# Mutations in a minibinder against phosphoribosylglycinamide formyltransferase 1

Target, phosphoribosylglycinamide formyltransferase 1 from Idiomarina xiamenensis 10-D-4: MRILTAAFTRHYTGKLLNIHPSLLPKYKGINTHQRALDAGDEEHGVSVHFVTEELDGGPVILQAKIPIFAGDEADDLQQRVHEQEYRIYPLVIRWFCADRLRLVNEQVQLDGQTLGAQGYADE

Starting binder, 88 residues: DKNEKISEEEIEFFKNMMRKGLKMMKPAIKYVEEKQGKDKKLLKEYEEDYEAFKKVLKKRAKEILSYFIKDEEEYNKRMKEMEDVINQ

Predicted complex (target, then binder):
């Protein structure tokens, strides 16, 4: 079904982005909002990351967190996540298109600075 | 891996990544237009980001396809498929 050769993967490594509605590495795959609710999490979020061979497994560039409130349903989380996606995805795209992002030794660099596992932090 | 011929599955994977990436930008632009008070500066910035992203994706497609596809007719066919994805 899914066979991606190393030759092909080398040509897109560090050159393709993905956005995933969870605080990666949590909740790879589908149905992330309900999984966060079922787990009793107090926060949820969205991650922008580089694409690799592993589903939702590439290095994180930037995350945004949202709160989970008592009584929330999956649609409530989805709406809050969408609002954060609309804020952070264009920002990462701008960095990407301006050649400010690099993937070096499986670690993300922004303007030459190596980011931590959860990506950029402006604190 | 010593197989340098690109598969149909690999082409479709790349198309899907482009589709997903571009799909997110249109709702973000619409969100700014409808729900953030029509911030004209931010709207213009997002639209410029979207156009820049399409250009980068086209460049990536050219790089990948030209490496794996030597036949000119096949390259042109596949490149048109990539451009159709980018321009939708």
């Amino acid at each position: 079904m899914r066979i991606l050769t190393a030759a092909f993967t080398r040509h897109y490594t560090g050159k393709l982005l993905n956005i995933h509605p969870s605080l990666l590495p949590k909740y790879k795959g589908i149905n992330t909002h309900q999984r966060a609710l079922d787990a009793g999490d107090e926060e949820h979020g969205v991650s922008v990351h580089f694409v690799t061979e592993e589903l939702d497994g590439g290095p994180v560039i930037l995350q945004a967190k949202i709160p989970i409130f008592a009584g929330d349903e999956a649609d409530d989380l989805q709406q809050r996540v969408h609002e954060q996606e609309y804020r952070i995805y264009p920002l990462v795209i701008r960095w990407f298109c301006a050649d400010r992002l690099r993937l070096v030794n499986e670690q993300v660099q922004l303007d030459g600075q190596t980011l931590g596992a959860q990506g950029y932090a402006d604190e | 891996d010593k197989n340098e011929k690109i598969s149909e599955e690999e082409i479709e994977f790349f198309k899907n990544m482009m589709r997903k990436g571009l799909k997110m930008m249109k709702p973000a632009i619409k969100y700014v237009e409808e729900k953030q008070g029509k911030d004209k500066k931010l709207l213009k910035e997002y639209e410029e980001d979207y156009e820049a992203f399409k250009k980068v994706l086209k460049k990536r497609a050219k790089e990948i396809l030209s490496y794996f596809i030597k036949d000119e007719e096949e390259y042109n066919k596949r490149m048109k498929e990539m451009e159709d994805v980018i321009n939708q």

Two binder helices cover a largely helical site. One side presents target Phe8, His11 and Tyr12, the other target Tyr86, Tyr89, Pro90, Ile93, Arg94, Phe96 and Cys97. Target residues Lys15 to Ile19 add a stretch of loop and strand.

All structures and outcomes here reflect a computational view of the interface, not laboratory measurements. Each variant is compared with the parent sequence, the best design at that point. Mutations are always in the binder, and target residues are identified as such.

(1) Tyr31 to Asn is combined with Tyr46 to Phe. Tyr31 rests against target Glu83 and Tyr86, while Tyr46 touches target Pro90 and hydrogen-bonds to the backbone of target Tyr86. As a result of these mutations, much predicted affinity is lost. Asn31 keeps only target Tyr86, Phe46 keeps only target Pro90, and binder Met24 loses target Tyr86. The missing ring at 31 and hydroxyl at 46 may both contribute.

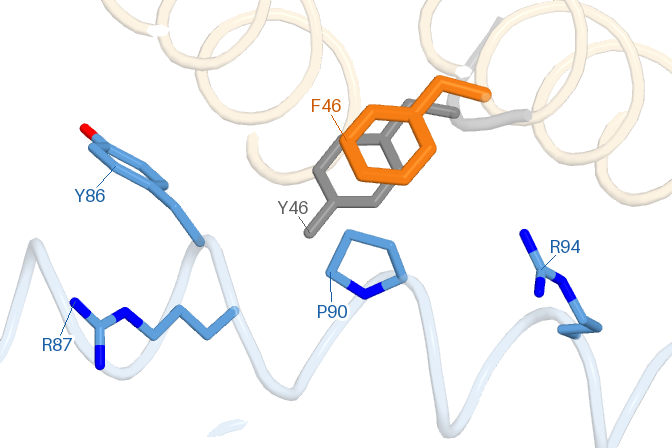
Tyr46 to Phe, with the old side chain in gray, the new one in orange, and target Tyr86, Arg87, Pro90 and Arg94 in blue. Throughout, dashed lines are the polar contacts of just the one model drawn; the description keeps to bonds found in a majority of the models.

(2) Glu9 to Asp accompanies Asp49 to Gly. Glu9 grazes target Met1 and Ile3, and Asp49 forms a salt bridge with target Arg94. In the model, the pair leaves the binder no more or less sticky. Asp9 settles against target Ile3, while Gly49 only brushes target Ile93 and Cys97, suggesting that the salt bridge is dispensable.

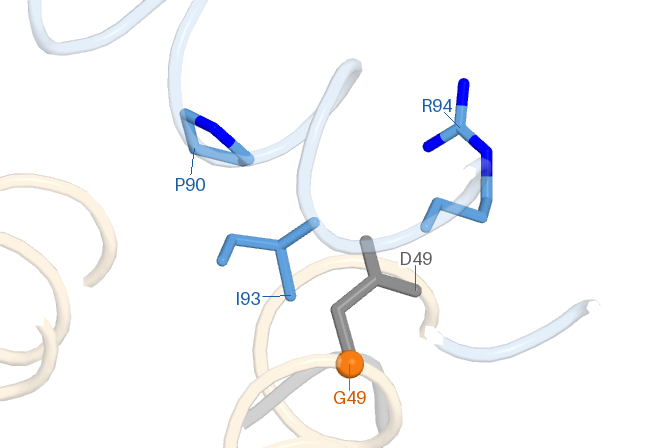
Asp49 to Gly beside target Pro90, Ile93 and Arg94.

(3) Met17 to Gln is paired with Asp49 to His. Met17 lightly touches target Leu16 and Val51, and Asp49 bridges to target Arg94. The mutations render the binder less potent in predicted binding. Gln17 contacts target Leu16, His49 meets target Arg94 without a salt bridge, and binder Lys20 loses its hydrogen bond to the target Ile19 backbone. Given variant 2, the missing salt bridge alone is an unlikely cause.

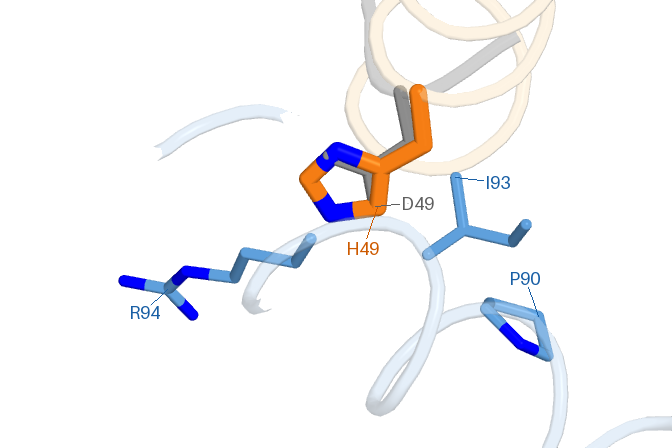
Asp49 to His near target Pro90, Ile93 and Arg94.

(4) Tyr46 to Phe comes with Phe53 to Glu. Tyr46 engages target Tyr86 and Pro90, and Phe53 covers target Ile93, Phe96 and Cys97. The computed effect is a probable impairment. Phe46 lacks the backbone hydrogen bond, while Glu53 hydrogen-bonds to target Tyr89 but gives up target Phe96 and Cys97. A carboxylate plausibly suits this nonpolar patch poorly, although Phe46 may share the cost.

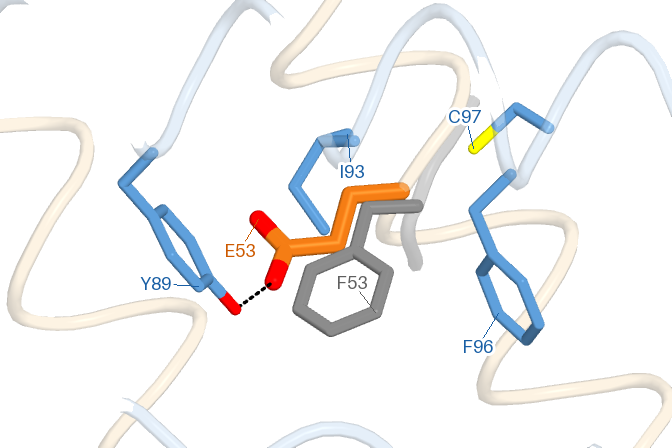
Phe53 to Glu with target Tyr89, Ile93, Phe96 and Cys97.

(5) Phe14 to Leu joins Asp49 to Ile. Phe14 lies against target Leu16, and Asp49 pairs with target Arg94. The modelled association is stronger than in the parent sequence, and both mutations are carried forward. Leu14 only skims target Phe8 and Leu16, whereas Ile49 fits against target Pro90, Ile93 and Arg94. Binder Met25 also reaches target Ile93, although binder Lys20 loses its hydrogen bonds. Broader nonpolar contact around position 49 is a likely explanation, but neither mutation is tested alone.

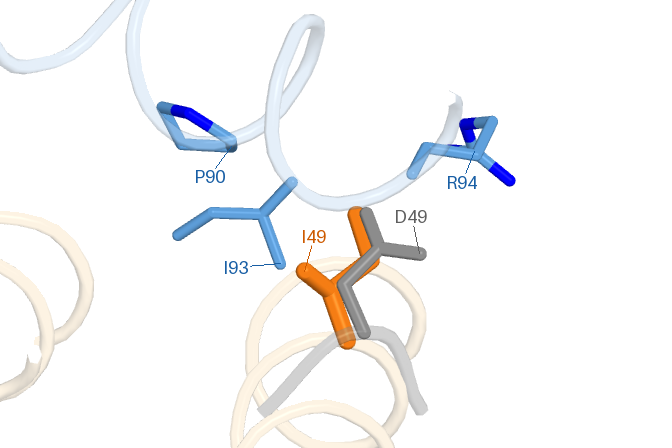
Asp49 to Ile beside target Pro90, Ile93 and Arg94.

(6) Pro27 to Lys is combined with Arg60 to Ile. Pro27 touches target Tyr86, and Arg60 lies against target Lys15. Predicted binding is improved, and this variant becomes the parent sequence. Lys27 keeps target Tyr86, Ile60 contacts target Lys15 and Phe96, and binder Lys20 regains its hydrogen bonds to target Asn18 and Ile19. Removing a proline from a helix may help, as may removing a positive charge beside target Lys15.

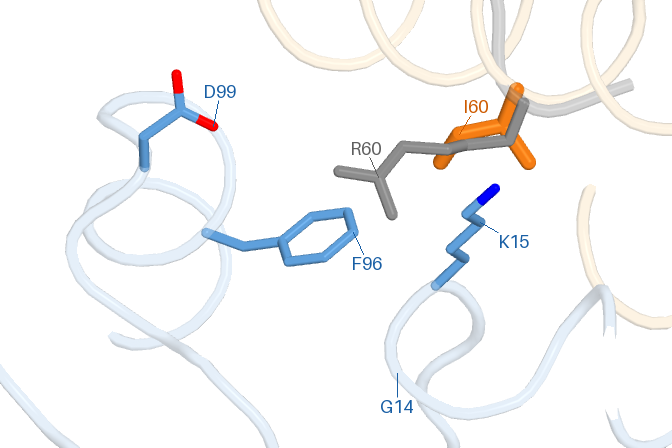
Arg60 to Ile with target Gly14, Lys15, Phe96 and Asp99.

(7) Glu9 to Asp accompanies Ala52 to Gln. Glu9 now forms a salt bridge with target Arg2, and Ala52 touches target Cys97. Predicted affinity is neither gained nor lost, so the parent sequence stays. Asp9 retains only glancing contacts, and Gln52 still meets target Cys97. The salt bridge near the target's amino terminus appears to add little.

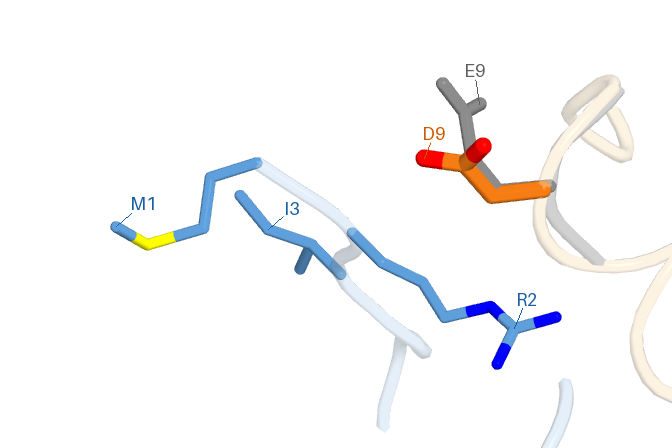
Glu9 to Asp near target Met1, Arg2 and Ile3.

(8) Met24 to Glu is paired with Glu45 to Tyr. Met24 contacts target Glu85, Tyr86 and Tyr89, and Glu45 forms a salt bridge with target Arg94. The binder is expected to be about as sticky as before, and neither mutation is kept. Glu24 touches target Ile19 and Tyr89 but approaches the like charge of target Glu85, while Tyr45 leans on target Arg94. A restored backbone hydrogen bond from binder Gly21 to target Tyr89 may offset the poorer electrostatics.

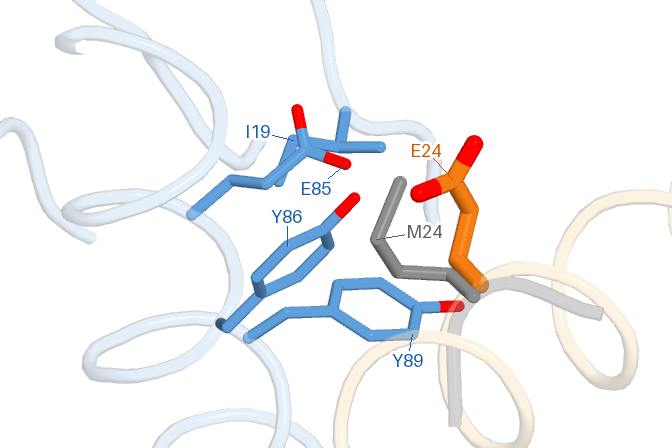
Met24 to Glu among target Ile19, Glu85, Tyr86 and Tyr89.

(9) Glu47 to Lys comes with Phe53 to Tyr. Glu47 has no persistent target contact, while Phe53 covers target Ile93, Phe96 and Cys97. The mutations render the binder neither more nor less potent in predicted binding and are set aside. Lys47 likewise finds no partner, and Tyr53 covers the same patch, consistent with either aromatic ring serving there.

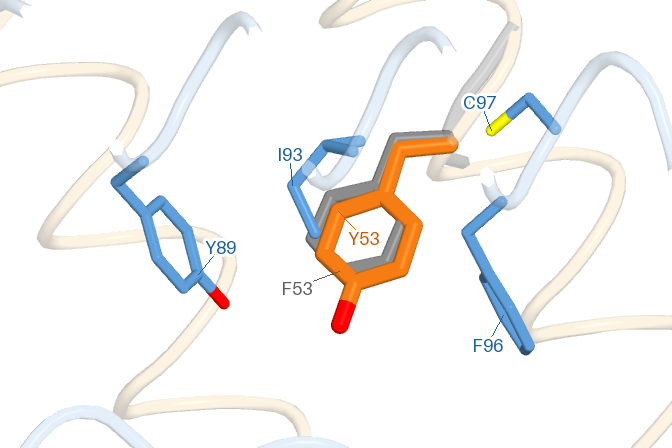
Phe53 to Tyr with target Tyr89, Ile93, Phe96 and Cys97.

(10) Leu14 to Phe joins Tyr67 to Phe. Leu14 now rests on target Phe8, and Tyr67 on target His11. The prediction is a probable wash, leaving the parent sequence in place. Phe14 returns to target Leu16, and Phe67 keeps target His11. Tolerance of this reversal suggests, without proving, that Ile49 matters more than Leu14 in variant 5.

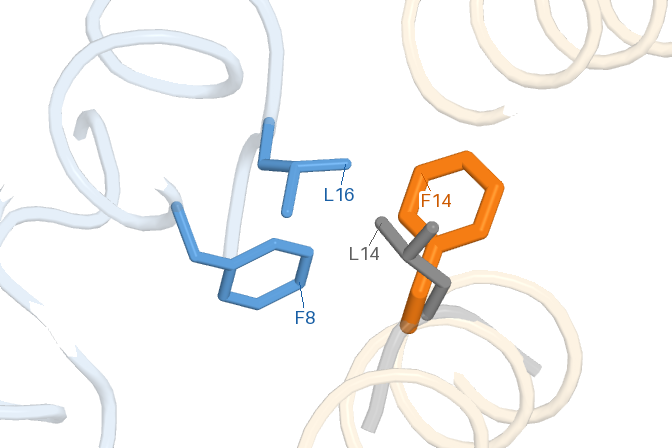
Leu14 to Phe beside target Phe8 and Leu16.

(11) Glu45 to Tyr is combined with Tyr46 to His. Glu45 pairs with target Arg94, and Tyr46 engages target Pro90 and the target Tyr86 backbone. The modelled association is about as strong as in the parent sequence, which is retained. Tyr45 touches target Arg94 and His46 touches target Pro90, without the salt bridge or hydrogen bond. Losing that hydrogen bond therefore seems insufficient to explain variants 1 and 4.

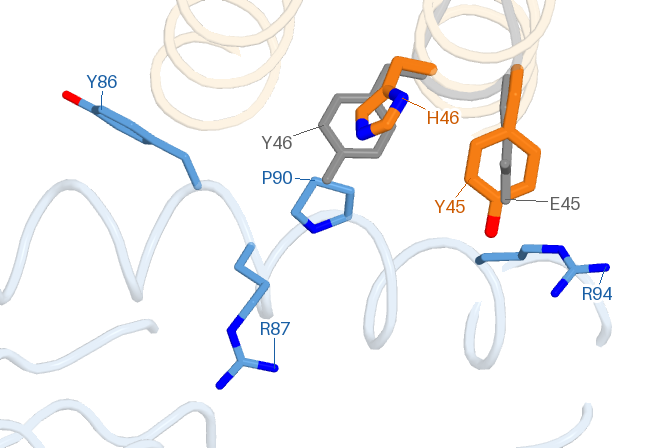
Tyr46 to His and Glu45 to Tyr with target Tyr86, Arg87, Pro90 and Arg94.

(12) Met24 to Phe accompanies Phe68 to Val. Met24 contacts target Glu85, Tyr86 and Tyr89, and Phe68 contacts target Ala7, Phe8 and His11. Computed binding is essentially unchanged, and the pair is not adopted. Phe24 adds target Ile19, while the smaller Val68 loses target Ala7. The effects may cancel, or both may be small.

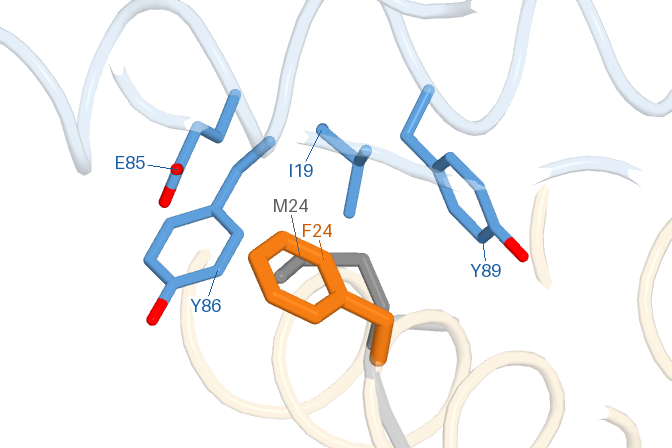
Met24 to Phe among target Ile19, Glu85, Tyr86 and Tyr89.

(13) Met17 to Glu is paired with Glu48 to Asp. Met17 now touches target Asn18, and Glu48 has no lasting target contact. Predicted affinity shows no clear gain or loss, so the parent sequence stands. Glu17 shifts to target Leu16, Asp48 remains unengaged, and binder Lys20 loses its hydrogen bonds. New contacts elsewhere, including binder Phe13 with target Leu16, may compensate.

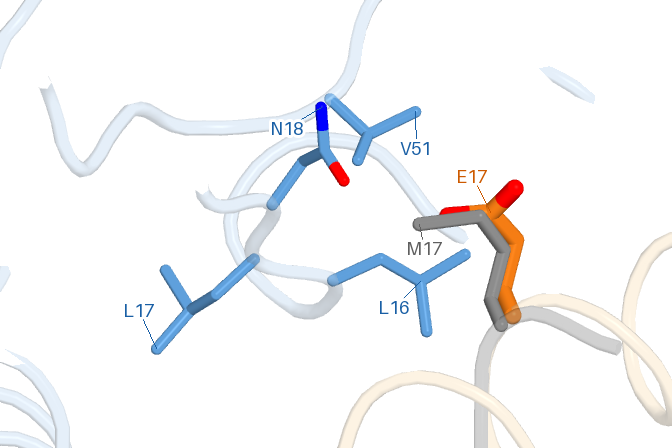
Met17 to Glu near target Leu16, Leu17, Asn18 and Val51.

(14) Glu10 to Asp comes with Lys20 to Leu. Glu10 touches target Leu4 and Phe8 and hydrogen-bonds to target Thr5, while Lys20 hydrogen-bonds to target Asn18 and Ile19. The modelled binder is no more or less sticky, and neither mutation is retained. Asp10 preserves the bonds to target Thr5, whereas Leu20 scarcely reaches the strand. As in variant 13, the Lys20 hydrogen bonds appear optional.

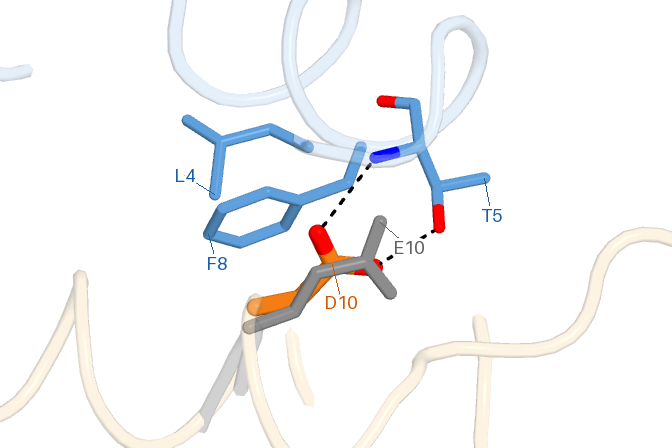
Glu10 to Asp beside target Leu4, Thr5 and Phe8.

(15) Gly21 to Pro joins Tyr31 to Trp. Gly21 grazes target Tyr89, and Tyr31 rests against target Glu83 and Tyr86. The mutations leave predicted binding potency about level and are not carried forward. Pro21 contacts target Tyr89, and Trp31 spans target Tyr86 and Arg87. Considered with variant 1, this suggests that a large ring at 31 matters more than contact with target Glu83.

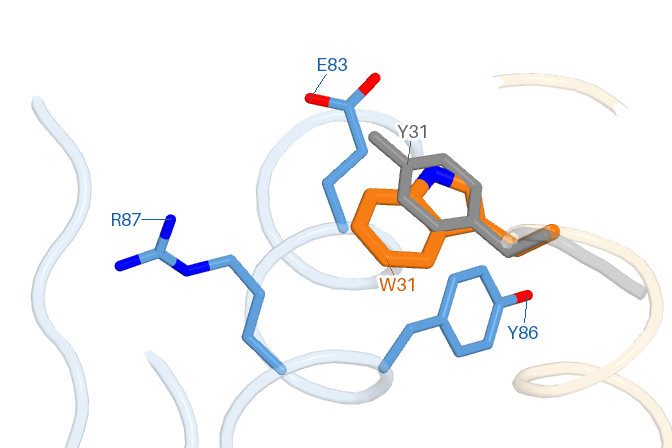
Tyr31 to Trp with target Glu83, Tyr86 and Arg87.

(16) Ile60 to Asn is combined with Ala61 to Gly. Ile60 touches target Lys15 and Phe96, while Ala61 makes no consistent target contact. The computed result is a probable wash, and the parent sequence remains. Asn60 keeps only target Lys15, and Gly61 gains no partner. Contact with target Phe96 thus seems a weaker explanation for variant 6 than removal of the arginine or the proline.

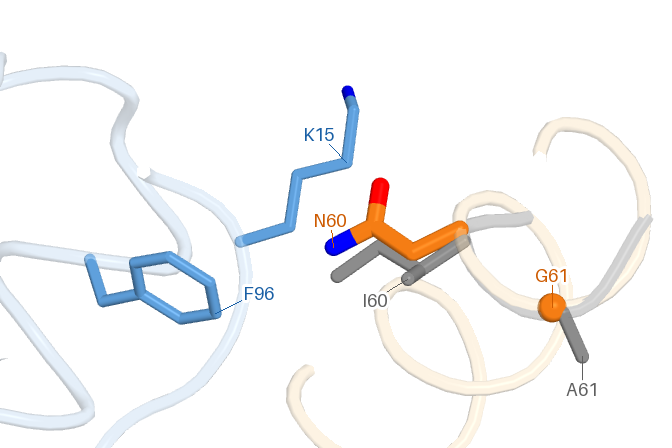
Ile60 to Asn and Ala61 to Gly near target Lys15 and Phe96.

The best design overall is variant 6, which carries Phe14 to Leu, Pro27 to Lys, Asp49 to Ile and Arg60 to Ile. It is predicted to bind far better than the starting design, and its interface is modelled with confidence.

Final binder: DKNEKISEEEIEFLKNMMRKGLKMMKKAIKYVEEKQGKDKKLLKEYEEIYEAFKKVLKKIAKEILSYFIKDEEEYNKRMKEMEDVINQ

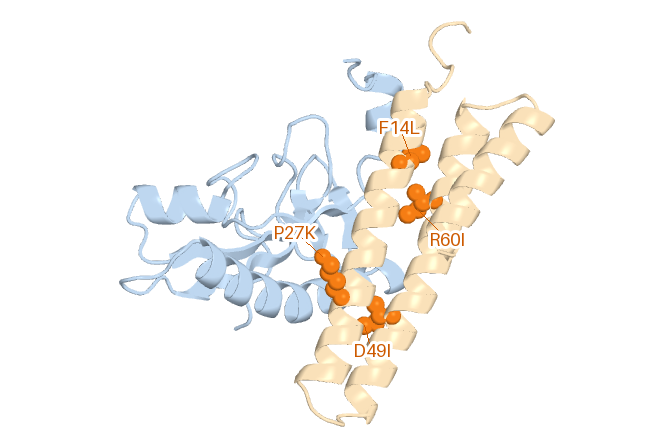
The final complex, with the target in pale blue, the binder in pale orange and the side chains that differ from the start as orange spheres.

The predictions favor nonpolar coverage of the target helix from Tyr86 to Cys97. On the binder, this means an aliphatic residue such as Ile at 49, Phe or Tyr at 53, and Tyr or Trp at 31, supported by Met25, Ala28 and Val56. Position 46 accepts Tyr or His. An uncharged residue at 60, beside target Lys15, and Lys in place of Pro at 27 are favored together. Across the site, binder Phe13 and Phe68 cover target Phe8, and an acidic residue at 10 hydrogen-bonds to target Thr5.

The salt bridges from binder positions 9, 45 and 49 appear replaceable. The predictions disfavor Phe46 with either Asn31 or Glu53, and Gln17 with His49. Because every mutation is tested in a pair, each single-position preference remains an inference.